# A helical minibinder against a DUF4440 domain

A tyrosine, flanked along its strand by an arginine, marks one side of this binding site on a DUF4440 domain-containing protein from Acidobacteriota. From there the site runs across strands rich in leucine, valine and alanine. All structures and binding changes described here were predicted by computation, and none was observed in an experiment.

Target sequence: MRRILAIALVVFAAASLSAGQNRGSRSAQGGNVEQGIRQLENERREALLHNDAAYFERVLAEDYMGTNQAGQVSNKAQTVANTRSGNPHFDSLSYNDLNVRIYGNTAVVSGRATIKGQDNGQDISGQARFLRVYVKRQGRWQLVAFSTTRMAQQ

Starting binder, 67 residues: SLSPQQLQQLQQAQQMQLFWDEFEEFLRRNGGGNGSDAAEAAAAVRRAMQEMLEEARREAKKKHHHH

The predicted pose of the binder on its target:
Amino acid sequence: MRRILAIALVVFAAASLSAGQNRGSRSAQGGNVEQGIRQLENERREALLHNDAAYFERVLAEDYMGTNQAGQVSNKAQTVANTRSGNPHFDSLSYNDLNVRIYGNTAVVSGRATIKGQDNGQDISGQARFLRVYVKRQGRWQLVAFSTTRMAQQ
Amino acid sequence: SLSPQQLQQLQQAQQMQLFWDEFEEFLRRNGGGNGSDAAEAAAAVRRAMQEMLEEARREAKKKHHHH
């Protein structure tokens, strides 16, 4: 508990977002930005299915923090290393109910994943809800925060 | 009384809630590039987190019928 809070405070307090904002064009650029975020989400799905750690090296922010279904917190380096070693491992992964909301240089993505797979020998199969937040820094959308929780099985 | 698995699940949900509460505050200070966008992003994070937890509860009740 305290370690998660301390890590989150240090990581997020050190992060500085660029000031160069596009307020006046929000609605039209929001549509193009949403399409780009949906593409990043599809690329994430493919990267997870193939344990493609290079995707995470490119897309995760240096101050990224994420949690898995067990509540374990991982930073960028840990996520890349885990992916390279095959954890989590997905036999199948699909996204449903993908909701993308754009707020300037921040994108909030939520949805449901249908999973067959395991993480360090633990079965993670079933449906899960997820929340991902991207920020645009230096012209690139980067993932800064992620969590997922298991839904009750039917 | 709750099973060990149920207690672990509640603890994990609390850890996730605390993680996103801290991140929401970070967004209010540093997100979106201006104050209005940052506030809207933080509110969207809170809504999405709350919906995620509520949907997980509804799916559990649906499976167990009259819990």

The binder's first helix set Phe19, Trp20 and Phe23 against a nonpolar patch around the target's Val133 and Ala145. Its second helix ran from the target's Tyr103, past Leu131, to Arg129. Each variant was built from and compared with the parent, meaning the best design up to that point.

## The outskirts of helix 2

K63R was predicted to be harmless. Binder Lys63 had only grazed the target's Gln154, and arginine found no lasting partner. Exchanging positive side chains at the fringe apparently mattered little, and the parent was retained.

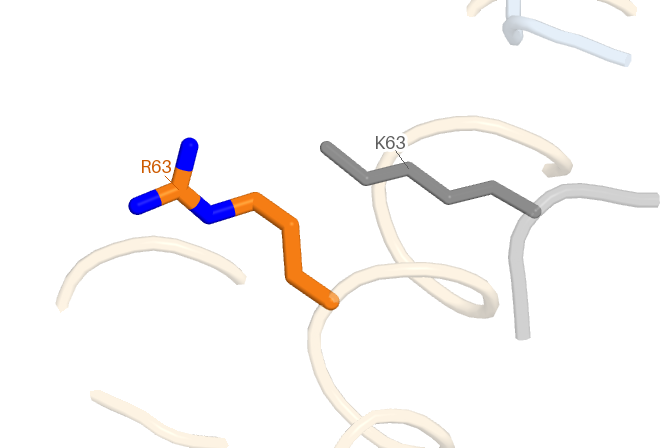
K63R, with no target residue near enough to draw; in the close-ups the old side chain is gray, the new one orange and target residues blue. Throughout, dashed lines are the polar contacts of just the one model drawn; the description keeps to bonds found in a majority of the models.

E59Q came out level with the parent in the prediction and was not kept. Glutamate and glutamine both merely brushed the target's Met151 and Ala152. Nearby, binder Glu55 lost its salt bridge to the target's Arg129 without evident cost.

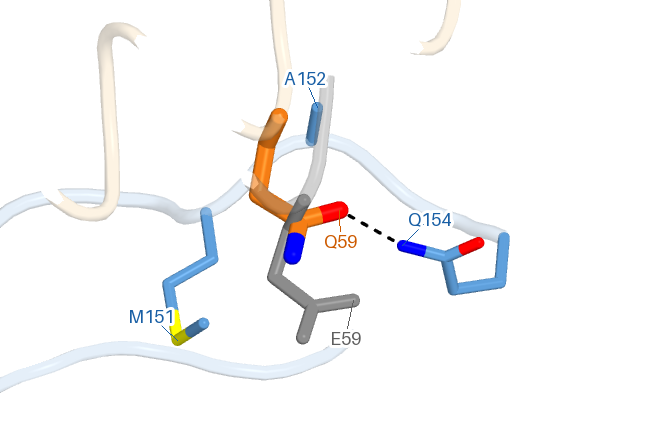
E59Q beside the target's Met151, Ala152 and Gln154.

E40M left predicted binding about the same, so the parent stayed. Methionine gave up binder Glu40's salt bridge to the target's Arg26 but still lay against Tyr103. The charge pair therefore seemed dispensable, at least with that packing preserved.

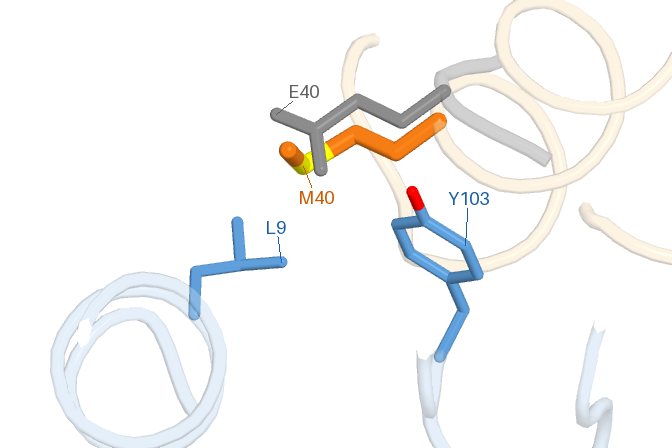
E40M with the target's Leu9 and Tyr103.

## The aromatic face and the charges beside it

Q15N + F23Y was predicted to impair binding and was dropped. Binder Phe23 had rested on the target's Phe12, Val133, Val144 and Ala145, whereas tyrosine kept only Ala145 and the binder took a different pose. The shorter Asn15 also lost touch with the target's Ile4. A hydroxyl is costly to bury among nonpolar groups, which may explain the result, though either replacement could have contributed.

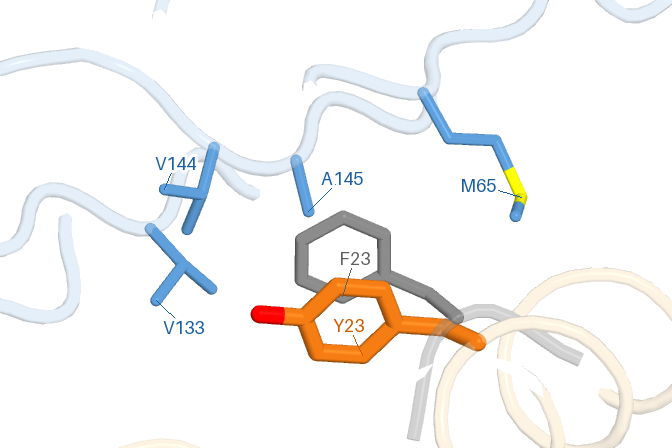
F23Y near the target's Met65, Val133, Val144 and Ala145.

D37Q + E55R came out behind in the prediction and was discarded. Binder Gln37 lost the aspartate's salt bridge to the target's Arg26 and its packing on Tyr103 and Gly104. At position 55, an attraction to the target's Arg129 became a meeting of positive charges, and the pose shifted. Repulsion was a plausible cause, although it was not tested alone.

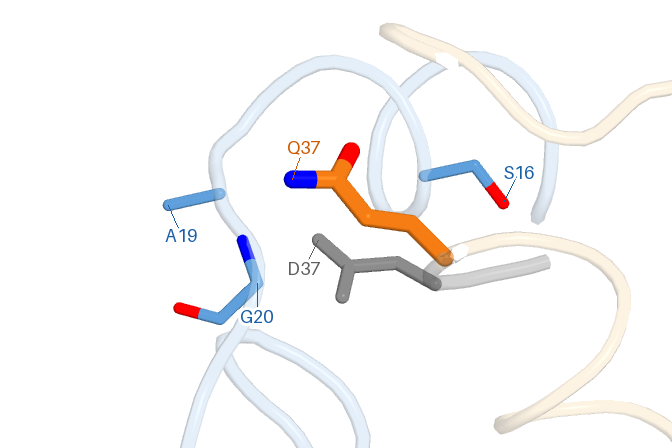
D37Q with the target's Ser16, Ala19 and Gly20.

F23L was predicted to be harmless, and the parent remained. Leucine only skimmed the target's Val133 and Ala145, and binder Gln12 lost its hold on the target's Ala70. Position 23 evidently did not need an aromatic ring. Read beside the tyrosine variant, this suggested that a smaller nonpolar group was easier to accommodate than a polar tip.

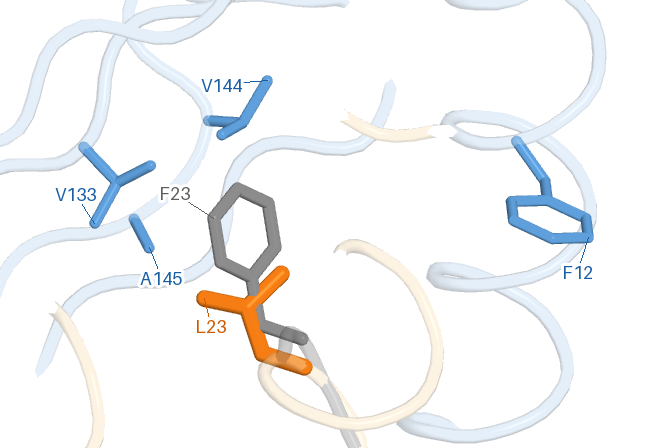
F23L among the target's Phe12, Val133, Val144 and Ala145.

W20F + G31P was predicted to be harmful and was set aside. Binder Trp20 had spanned the target's Leu131, Val133, Ala145, Phe146 and Ser147, and hydrogen-bonded to that serine. Phenylalanine, smaller and without a donor, reached only Leu131 and Ser147, and the pose moved. Position 31 had no steady target contact in either form, but proline could also have disturbed the end of helix 1.

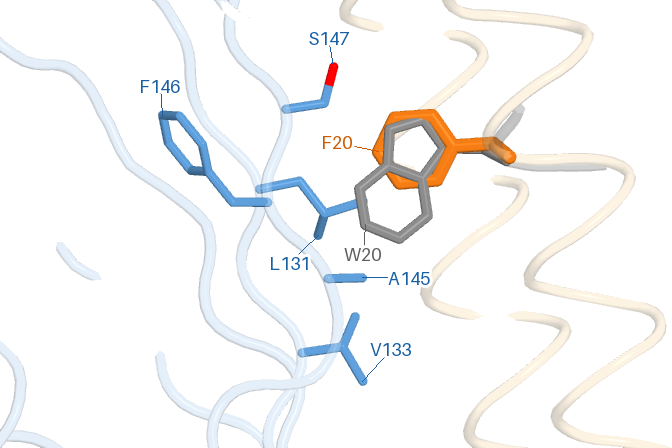
W20F against the target's Leu131, Val133, Ala145, Phe146 and Ser147.

## The middle of helix 2 and the rim of helix 1

A48W + M52D fell behind in the prediction and was not adopted. Binder Trp48 extended the alanine's contact with the target's Leu131 to Arg129 and Phe130, bonding to the Phe130 backbone. Asp52 traded methionine's packing on the target's Arg129 and Phe130 for a salt bridge to Arg129 and a hydrogen bond to Thr149. These gains did not explain the outcome. Crowding by the large ring or partial burial of the carboxylate may have outweighed them.

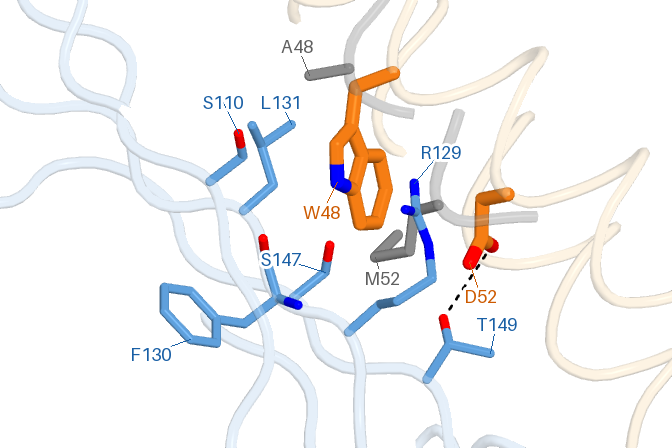
A48W + M52D near the target's Arg129, Phe130, Leu131 and Thr149.

F26K was predicted to improve binding and became the parent. Binder Phe26 had leaned on Phe12 and Ala15 in the target's hydrophobic N-terminal stretch, while lysine made no stable contact. No new interaction accounted for the gain. Possibly this position lay mostly in solvent, where a charged side chain is better suited than a ring.

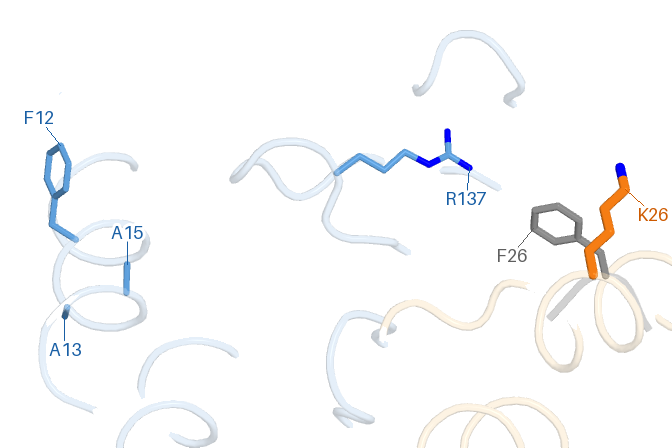
F26K with the target's Phe12, Ala13, Ala15 and Arg137.

M16Q + A44E made no clear difference to predicted binding and was not carried forward. Binder Gln16 loosened the methionine's packing on the target's Ser147 and Thr149. Glu44 kept the alanine's contacts with the target's Tyr103 and Val108 and also reached Arg101. Both positions appeared to accept polar side chains, unless a loss and a gain had cancelled.

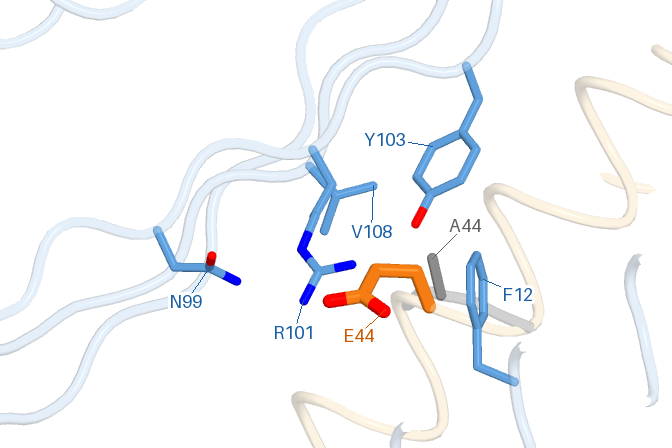
A44E near the target's Arg101, Tyr103 and Val108.

M52Q + K62N came out ahead in the prediction, and both replacements passed into the parent. Binder Met52 had packed on the target's Arg129, Phe130, Leu131 and Thr148. Glutamine stayed against Arg129 and hydrogen-bonded to the Phe130 backbone, while Asn62 lost the lysine's faint contact with the target's Ala152. The pose shifted as well. A neutral amide can satisfy a backbone group without burying a charge, making Gln52 the likelier contributor, though it was never isolated.

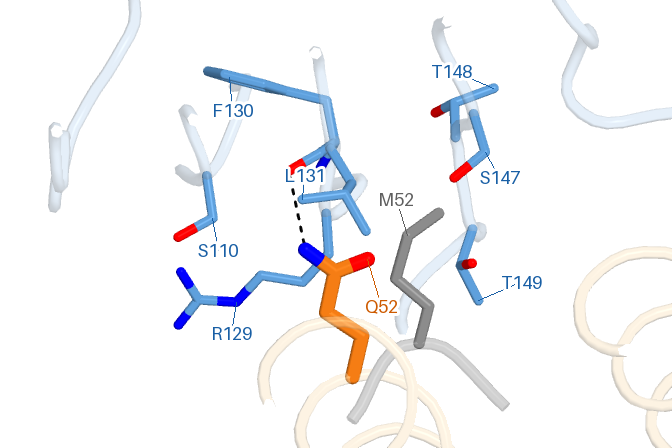
M52Q beside the target's Arg129, Phe130, Leu131 and Thr148.

F19W + Q52R was predicted to impair binding severely and was rejected. Binder Trp19 kept the target's Met65 and Ala145 but lost Thr67. Arg52 abandoned the backbone bond to the target's Phe130 for hydrogen bonds to Ser147 and Thr149, while still lying against Arg129. An oversized ring and adjacent positive charges were both possible causes.

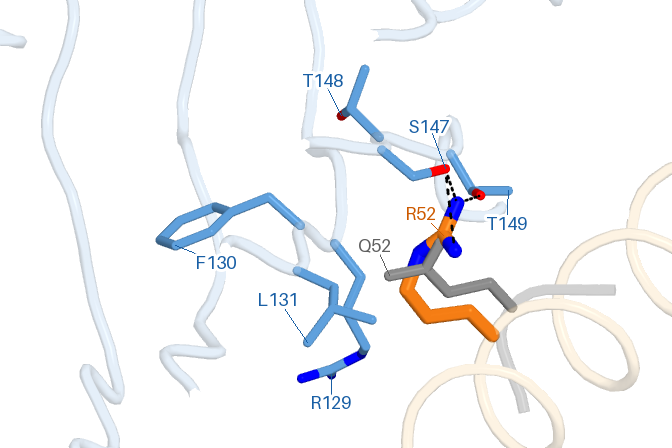
Q52R with the target's Arg129, Phe130, Ser147 and Thr149.

Q15R + A48I was predicted to be helpful and became the new parent. Binder Arg15 settled on the target's Gly71, which glutamine had scarcely reached. Ile48 kept the target's Leu131 and added Arg101. As the pose adjusted, binder Phe19 gained the target's Val73 and binder Ala56 met Met151. Isoleucine may have filled space that alanine left empty without tryptophan's bulk, but the credit belonged to the pair.

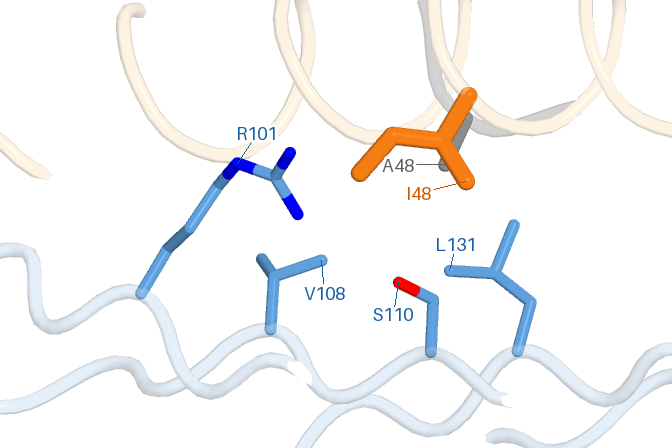
A48I among the target's Arg101, Val108, Ser110 and Leu131.

## The Met151 loop and the Tyr103 flank

M49K + A56L was predicted to be harmful, so the parent stayed. Position 49 remained only just in touch with the target's Leu131. Binder Leu56 met the target's Thr149 in place of Met151, while binder Glu55 lost Met151 and Lys63 lost Gln153. The larger side chain may have held the helix away from this loop, although a lysine near Leu131 could also have been costly.

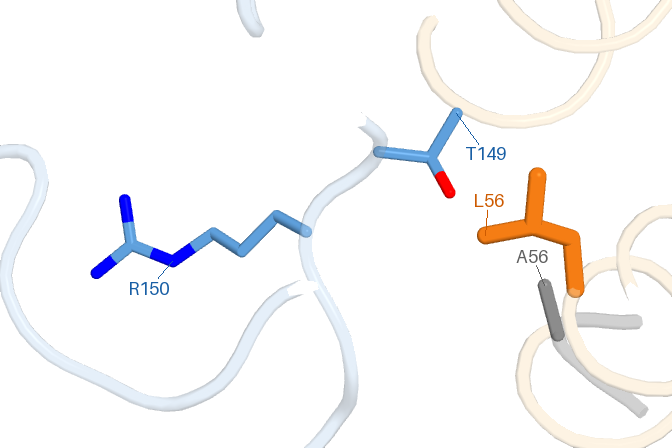
A56L beside the target's Thr149 and Arg150.

Q12E + D37A came out even in the prediction and was not kept. Binder Glu12 exchanged the glutamine's bond to the target's Arg150 backbone for packing on Ala70, and Ala37 still touched the target's Tyr103. Aspartate thus seemed unnecessary at position 37 in this parent, which lent some support to blaming E55R in the earlier pair.

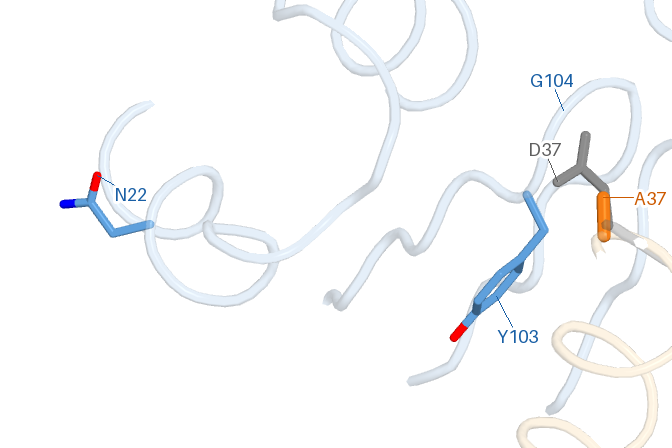
D37A with the target's Asn22, Tyr103 and Gly104.

E59Q, made on the current parent, was predicted to be harmless and was not adopted. By now binder Glu59 formed a salt bridge with the target's Arg112. Glutamine lost it but stayed on Met151 and bonded to the Ala152 backbone, perhaps an even trade between exposed polar interactions.

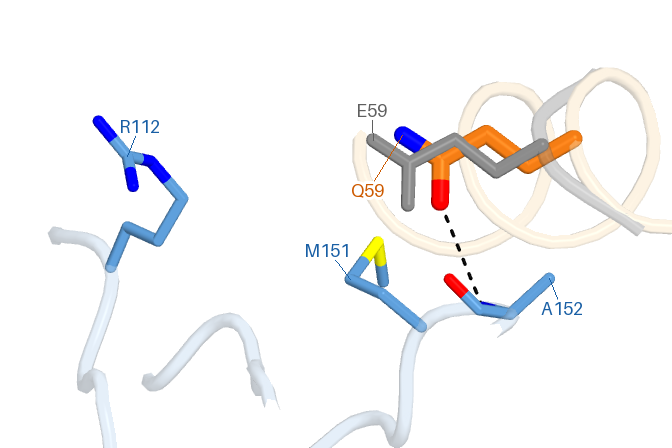
E59Q near the target's Arg112, Met151 and Ala152.

M49Q + A56P was predicted to impair binding and was dropped. Binder Gln49 grazed the target's Leu131 much as methionine had. Pro56 lost the target's Met151, the pose shifted, and binder Glu55 and Lys63 again lost their packing on the loop. Proline, which cannot donate a helical backbone hydrogen bond, probably distorted helix 2. However, both variants at position 56 also removed Met49, so a role for that residue could not be excluded.

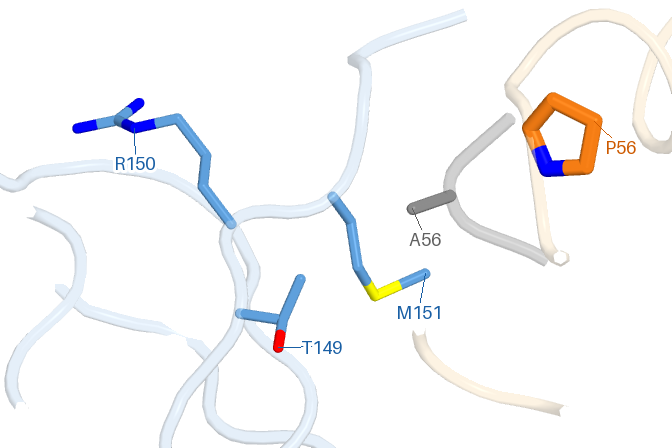
A56P with the target's Thr149, Arg150 and Met151.

A44E alone neither improved nor impaired predicted binding appreciably, and the parent was retained. Binder Glu44 kept the target's Tyr103, touched Val108 and formed a salt bridge with Arg101. The cost of stripping water from the charges may have offset their attraction.

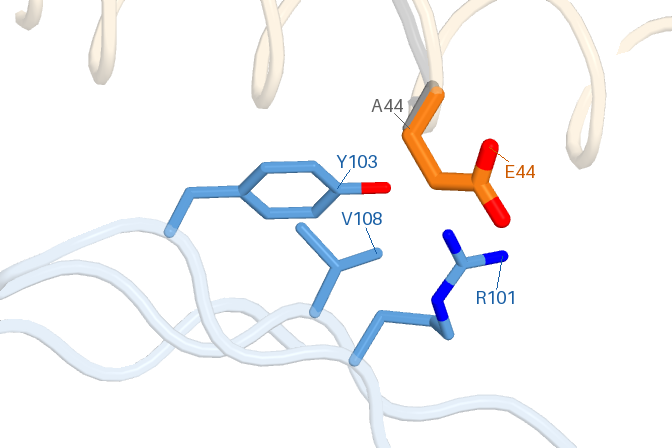
A44E against the target's Arg101, Tyr103 and Val108.

D37L + V45F came out far behind in the prediction and was discarded. Binder Asp37 had rested on the target's Tyr103 and Val45 on Val108, but the variant could not be placed reliably on the target. Since position 37 had accepted alanine, a ring too large for the space at position 45 was the stronger suspect, with leucine not ruled out.

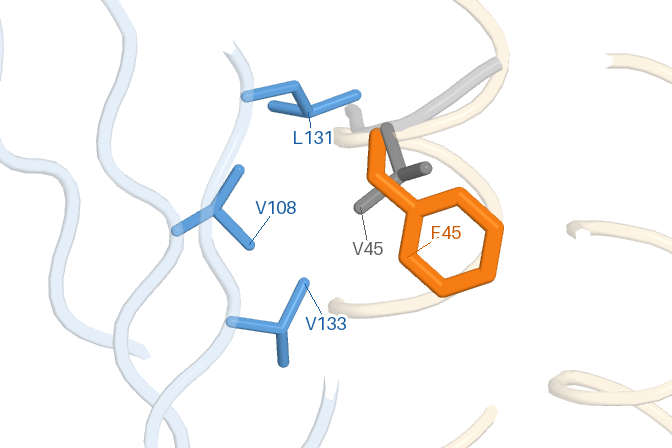
V45F near the target's Val108, Leu131 and Val133.

## The resulting interface

The best design carried Q15R + F26K + A48I + M52Q + K62N. It came out far ahead of the starting binder in the prediction, with a confidently modelled interface.

Best design: SLSPQQLQQLQQAQRMQLFWDEFEEKLRRNGGGNGSDAAEAAAAVRRIMQEQLEEARREAKNKHHHH

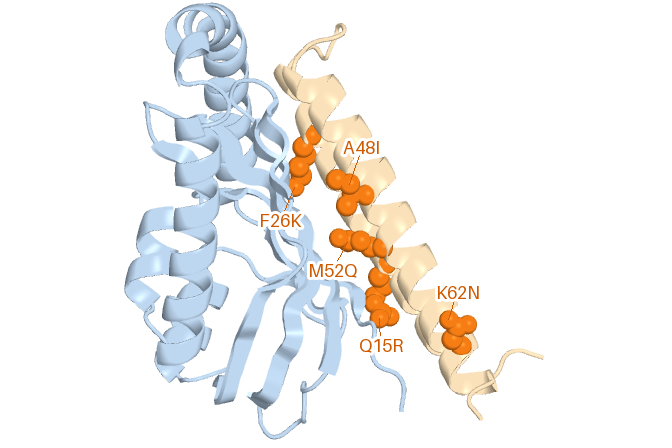
The whole final complex, with the target pale blue, the binder pale orange and side chains that differ from the start shown as orange spheres.

On helix 1, the predictions favored a nonpolar core: Phe19 over the target's Met65, Thr67 and Val73, Trp20 across Leu131 and Val133 with a hydrogen bond to Ser147, and Phe23 or leucine near Val144 and Ala145. At the rim they favored lysine over phenylalanine at binder position 26, and the best design placed Arg15 on the target's Gly71.

On helix 2, the predictions favored modest side chains: Ala41 against the target's Tyr103, Val45 on Val108, Ile48 on Leu131 and Ala56 on Met151. The preferred polar residues were a neutral Gln52 at the target's Phe130 backbone and an acidic Glu55 facing Arg112 and Arg129. Making or breaking salt bridges at binder positions 40, 44 and 59 changed little.

The choices to avoid, all inferred from paired replacements, were larger rings at binder positions 19, 45 and 48, a smaller ring at 20, tyrosine at 23, a charge at 52, arginine at 55, and leucine or proline at 56.